# Notes on a Minibinder for a Nucleotidyltransferase-Family Protein

The target is an adenylyltransferase/cytidyltransferase family protein from unclassified *Desulfovibrio*.

Target sequence: MRIAMYPGTFDPLTNGHLSLIRRGCEVFDQIIVAVADNTPKRPLFSHEERVNMAREALKDEPRACVEPFSGLTVEYAAQRGAC

Starting binder sequence: LEEELREFLKEAIDLLKEVFGEDDPDVIELEEMLKNFSFENFEEILAPIIDLADESPDGDMIAMMFLEEGGRVIPTLIRDKNGEFTIKNEVELN

A model of the two together, with the target as the first chain:
Amino acid sequence: MRIAMYPGTFDPLTNGHLSLIRRGCEVFDQIIVAVADNTPKRPLFSHEERVNMAREALKDEPRACVEPFSGLTVEYAAQRGAC
Amino acid sequence: LEEELREFLKEAIDLLKEVFGEDDPDVIELEEMLKNFSFENFEEILAPIIDLADESPDGDMIAMMFLEEGGRVIPTLIRDKNGEFTIKNEVELN
Repeated sequence: MRIAMYPGTFDPLTNGHLSLIRRGCEVFDQIIVAVADNTPKRPLFSHEERVNMAREALKDEPRACVEPFSGLTVEYAAQRGAC
Repeated sequence: LEEELREFLKEAIDLLKEVFGEDDPDVIELEEMLKNFSFENFEEILAPIIDLADESPDGDMIAMMFLEEGGRVIPTLIRDKNGEFTIKNEVELN
């Protein structure tokens, strides 16, 4: 089982992100869309808003899931299991 | 080890340069940060790479993903240019 973690701010998740994620699900078994909390950018939307919008956009893609994430990217990826 | 990570990061920045242009201020900053790269600041350069990739335009998207496979984490660089999907896996982080 090949699981890819895709970190980003997703402020918000765009059609470009969505297309990439859907095509990625044809290569990997699952994609974890990890919505970053700690960004030096000043996002347009709150962390909760970005997570909720990403989940709505991906509701019809069962091979992808959306998770909030904070802290170091590599440490999070090392701890992440399947959706 | 460190040289392999620097090379991977350079490839990521080079892709971002192709998408955003060599004169993009975020690309310029990333190139400067790479000059000072070490294991100790890996997350400091990784985060802004991810942030800029996050802003890639529809039709020429850059993504950095982290493939988990059998307890290994493999950074993976993806380019999706109007459906042409290119994947590169070169460095194991753990």

Every structure and every outcome here was computed, not measured, so "binding" in these notes always means a model's prediction of it.

## Strands 1 and 2 beside the target's G16–R23 helix

The first candidate carried the mutation M61N. M61 sits in the binder's strand 1, and in the parent sequence its long, nonpolar side chain packed on G16 and H17 of a target helix. Asparagine is shorter and polar.

Computed binding went down, and the parent sequence stayed as it was. N61 still touched the target's G16 and now reached L20, but the surroundings loosened: the binder's A63 lost L20, and its F85 lost G24 and V27. A new hydrogen bond from the binder's D80 to the target's S19 did not make up for this. A likely reason is that a polar amide is a poor substitute for a greasy side chain here.

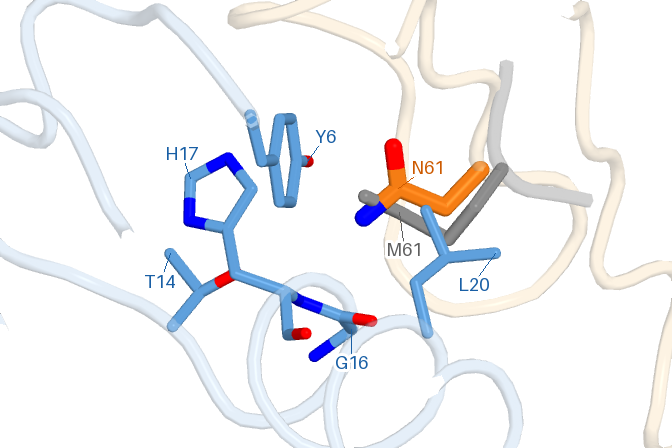
Close-up of M61N, with the old side chain gray, the new one orange, and the target's Y6, T14, G16, H17 and L20 blue. In every panel, a dashed line is a polar contact in that particular model; the discussion ignores those that don't recur across predictions.

The next candidate, D80F, changed a residue in strand 2 of the binder. D80 packed on the target's L20, which set a charged side chain against a nonpolar one. Phenylalanine is larger, aromatic and uncharged.

Computed binding went up, so F80 became part of the parent sequence. The new ring packed on S19, L20 and R23 of the target. The change had costs elsewhere, since the binder's D51 lost its contacts with K41 and L46 lost T73. The gain probably reflects a nonpolar ring suiting L20 better than a carboxylate did.

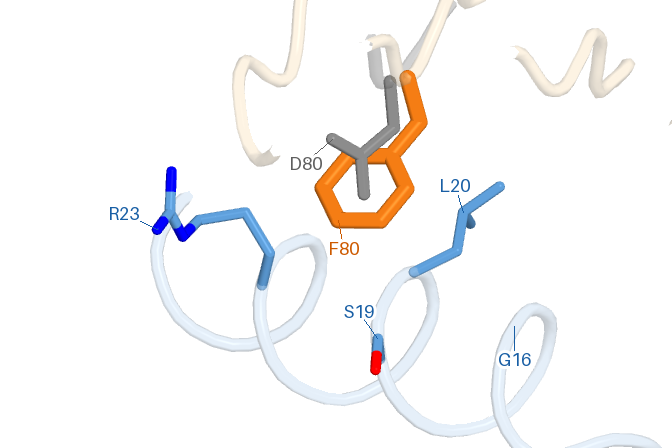
Close-up of D80F beside the target's G16, S19, L20 and R23.

## Along strand 1

M65F came next, tested in the parent sequence that now held F80. M65 lay in the middle of the binder's strand 1 and packed on the target's A4, Y6, F28 and I31, a largely nonpolar patch.

Computed binding stayed level, and the parent sequence kept M65. F65 held all four contacts and added L20, while the binder's E43, some distance away, lost its contacts with T73. Methionine and phenylalanine are both large and nonpolar, which may be why the patch accepted either.

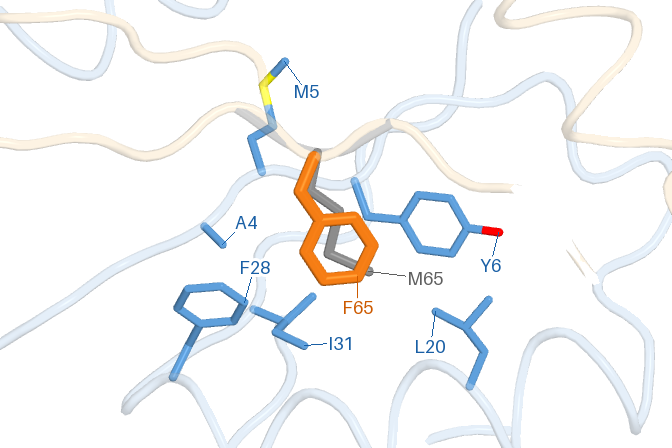
Close-up of M65F among the target's A4, M5, Y6, L20, F28 and I31.

One position along, F66I replaced an aromatic side chain with a smaller, branched one. F66 packed on the target's M5, P7, T73 and A77, and its backbone hydrogen-bonded to the backbone of M5, joining the binder's strand to the target's.

Again computed binding was about the same, and F66 stayed. I66 kept the backbone pairing and the contacts with M5 and A77, but lost P7 and T73. Isoleucine is still nonpolar, and that may have been enough to offset its smaller reach.

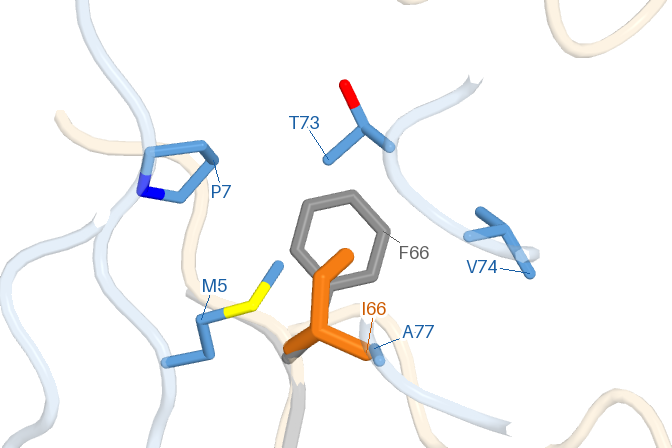
Close-up of F66I with the target's M5, P7, T73, V74 and A77.

M61I returned to the position where asparagine had been tried. With F80 in place, M61 packed on the target's G16, H17 and L20. Isoleucine is shorter than methionine, but it is nonpolar too.

This candidate matched its parent in computed binding, and M61 was retained. I61 touched only G16, though the binder's M65 and F85 both picked up L20. The binder's D54 lost a hydrogen bond to the backbone of T9. Set beside the asparagine result, this suggests that nonpolar character matters more at position 61 than the exact shape.

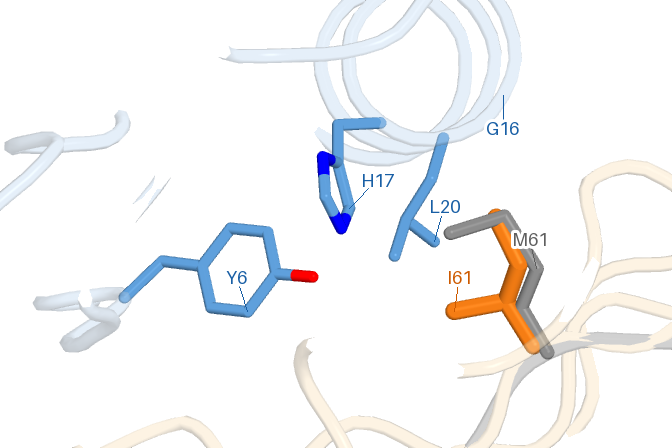
Close-up of M61I near the target's Y6, G16, H17 and L20.

## Strand 3 and the end of strand 1

I87F enlarged a side chain in the binder's strand 3. I87 made only light contact with the target's V27 and F28, so there might have seemed to be room for a bigger group.

Computed binding fell, and I87 remained. F87 made no steady contact with the target at all. Nearby, the binder's F85 lost F28 and M65 lost I31. The larger ring may simply not have fitted at this edge.

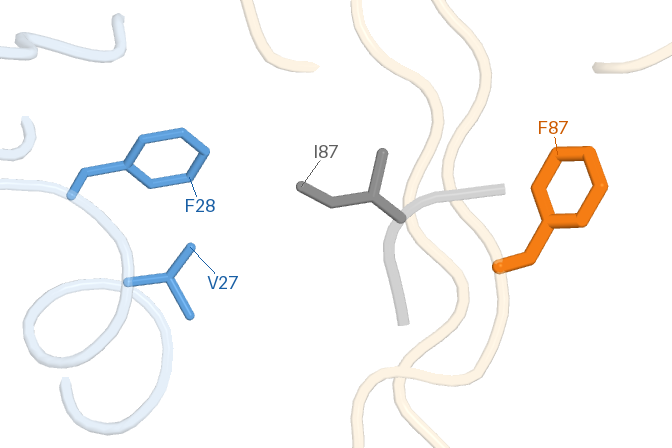
Close-up of I87F with the target's V27 and F28.

F85Y, also in strand 3, was a subtle mutation: it adds one hydroxyl to the ring. F85 packed on the target's R23, G24, V27 and F28.

Computed binding dropped, and the parent sequence kept F85. Y85 gained L20 but lost F28, and no hydrogen bond to its new hydroxyl appeared. Farther off, the binder's V73 lost A78 and L93 lost V74. A plausible reading is that the added polar group was left without a partner in a mostly nonpolar setting.

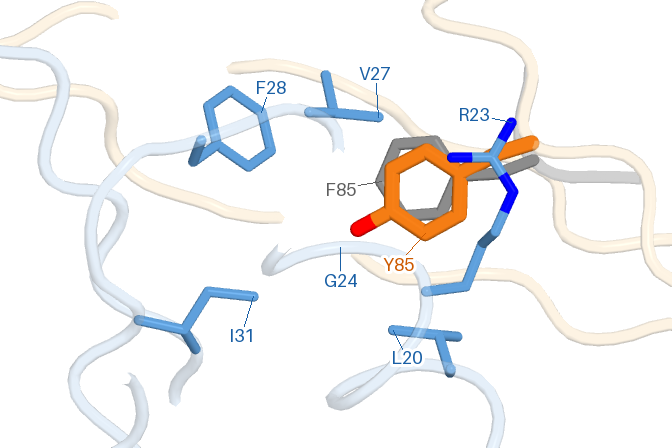
Close-up of F85Y against the target's L20, R23, G24, V27, F28 and I31.

E68Y moved to the far end of strand 1. E68 packed on the target's R80, and its backbone paired with the backbone of I3. Tyrosine gives up the negative charge for a large aromatic ring.

There was no clear change in computed binding, so E68 stayed. The contacts alone would have suggested more: Y68 kept the backbone pairing, packed on I3, M5, A77, R80 and G81, and its side chain hydrogen-bonded to the backbone of A77. Against that, the binder's V73 lost A78 and L93 lost V74. The contacts do not settle why so many additions brought no gain.

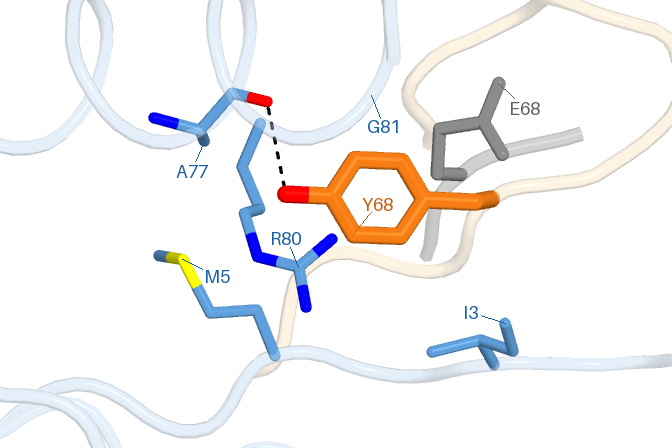
Close-up of E68Y with the target's I3, M5, A77, R80 and G81.

## Helix 3 and the start of strand 1

I50F lay in helix 3 of the binder, where I50 packed on the target's P7 and T73. The mutation swapped a compact nonpolar side chain for a bulkier one.

Computed binding declined, and I50 was kept. F50 touched the same two target residues, so the contact list does not explain the loss. Greater bulk in a space that suits isoleucine is one possibility.

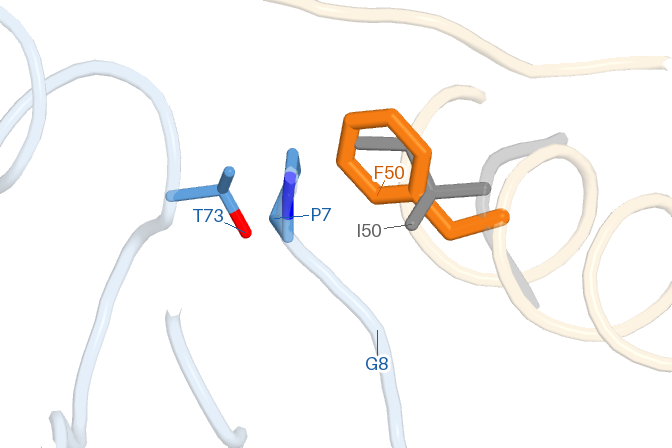
Close-up of I50F with the target's P7, G8 and T73.

A63P placed a proline in strand 1. A63 is small, and it packed on the target's Y6 and L20.

Computed binding fell sharply, by far more than in any earlier candidate, and A63 stayed. The model no longer settled on a reliable placement of the binder, so there were no new contacts to interpret. Proline is rigid and has no backbone N–H to offer, which probably disturbed the strand itself.

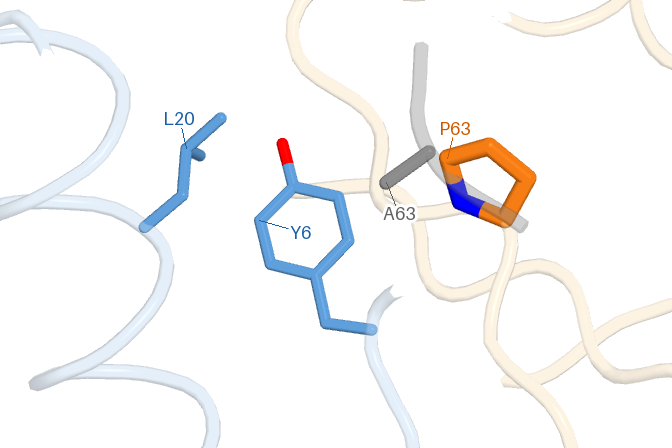
Close-up of A63P near the target's Y6 and L20.

E43R reversed a charge in helix 3. E43 packed on the target's L72 and T73, and its side chain hydrogen-bonded to the side chain of T73 and to the backbone of T73 and V74.

Computed binding was essentially unchanged, and E43 remained. R43 gave up those hydrogen bonds, kept L72, and formed a salt bridge with the target's E75. One set of polar contacts seems to have stood in for another.

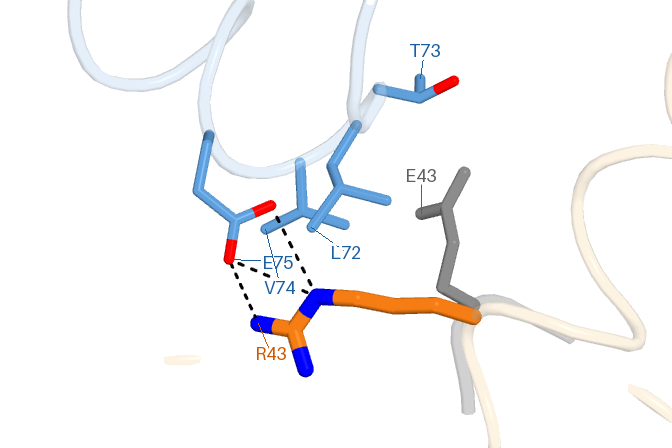
Close-up of E43R with the target's L72, T73, V74 and E75.

## Strand 2 and the neighboring strand 1

V73I added a single carbon to a side chain in the binder's strand 2. V73 packed on A77 and A78, two small residues in a target helix.

Computed binding rose, and I73 joined F80 in the parent sequence. I73 touched the same two alanines, so the contact list shows no difference. The slightly larger nonpolar side chain may have filled the space beside them better.

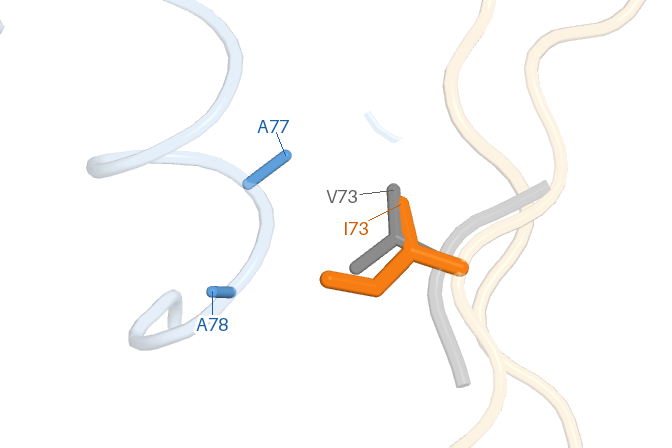
Close-up of V73I against the target's A77 and A78.

I62V made the opposite change, removing one carbon, in strand 1. I62 had no steady contact with the target.

Computed binding held steady, and I62 was kept. V62 made no target contact either, as might be expected of a mild change at a residue that does not touch the partner.

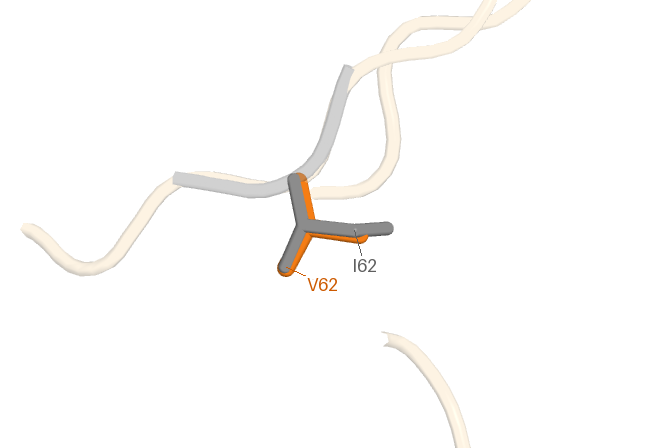
Close-up of I62V, where no target residue is close enough to be drawn.

E68Q returned to the end of strand 1. By now E68 was modelled in a salt bridge with the target's R80, as well as packing on it and pairing through its backbone with I3. Glutamine is almost the same size but has no charge.

The prediction barely moved, and E68 stayed. Q68 kept the backbone pairing and lost both contacts with R80. Meanwhile the binder's E43 exchanged its hydrogen bond to the T73 side chain for one to the backbone of V74. The salt bridge with R80 apparently contributed little to the computed result.

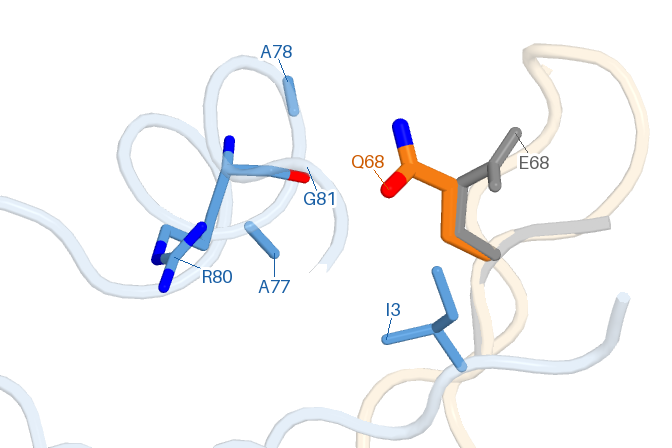
Close-up of E68Q with the target's I3, A77, A78, R80 and G81.

## Helix 3 and strand 2 revisited

I50K put a long, positively charged side chain where I50 packed on the target's P7 and T73.

Computed binding went down, and I50 was retained. K50 kept P7 but lost T73, and the binder's M65 lost F28. A charge is probably unwelcome against this nonpolar contact.

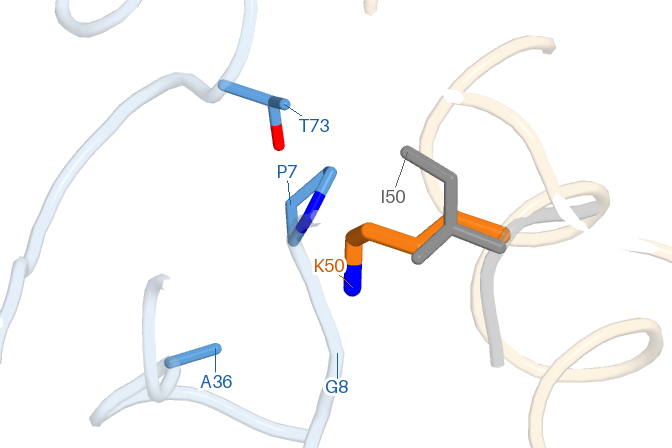
Close-up of I50K with the target's P7, G8, A36 and T73.

F80D restored the original aspartate at position 80, this time in a parent sequence that also held I73. F80 packed on the target's S19, L20 and R23.

Computed binding fell, and F80 stayed. D80 touched only L20, while the binder's M61 lost L20 and M65 lost F28. This agrees with the earlier D80F result: the nonpolar ring was favored over the acid in both backgrounds.

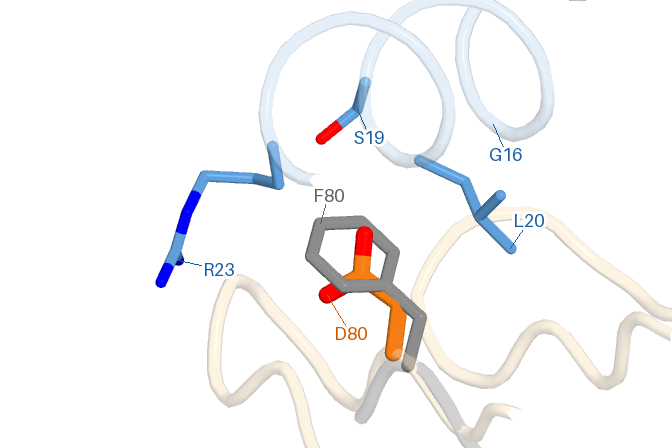
Close-up of F80D beside the target's G16, S19, L20 and R23.

## The final design

The best design overall was the last parent sequence, which differs from the start by D80F and V73I. Its computed binding was better than that of the starting binder.

Final binder sequence: LEEELREFLKEAIDLLKEVFGEDDPDVIELEEMLKNFSFENFEEILAPIIDLADESPDGDMIAMMFLEEGGRIIPTLIRFKNGEFTIKNEVELN

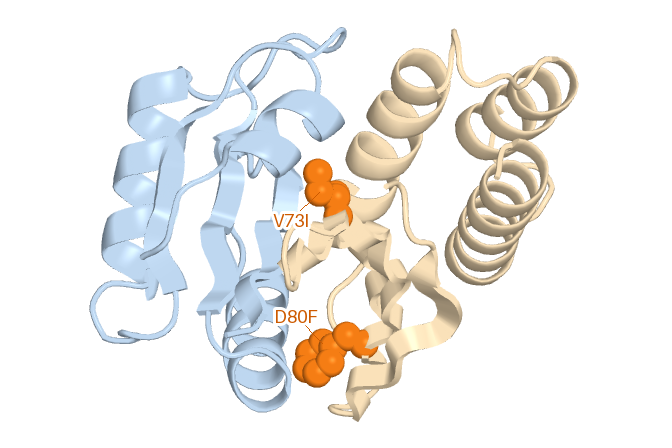
The whole final complex, with the target pale blue, the binder pale orange, and the side chains that differ from the start shown as orange spheres.

## What this target wants from a binder

The predictions favor a nonpolar surface across the binder's three strands, supported by helix 3. Position 80 has the firmest lesson: an aromatic, uncharged side chain beside the target's L20 was preferred to aspartate in both directions. At position 73, isoleucine was preferred to valine against A77 and A78, though the contacts do not show why.

Position 61 accepted methionine or isoleucine but not asparagine, so it should stay nonpolar. Positions 65 and 66 tolerated an exchange between nonpolar side chains; polar ones were not tried there. Position 50 favored isoleucine over both a bulkier ring and a charge. In strand 3, phenylalanine at 85 and isoleucine at 87 were each preferred to the one alternative tested.

Positions 43 and 68 were more forgiving, and changes of charge there left the prediction level. Extra contacts at 68 did not help either, a reminder that a longer contact list need not mean stronger predicted binding.

What the predictions advise against is proline at 63, a polar or charged side chain at 50, 61 or 80, and added bulk at 50 or 87. The binder's D54, which hydrogen-bonds with the target's T9, F10 and H17, and its E55, which forms a salt bridge with K41, were never varied, so their importance remains open.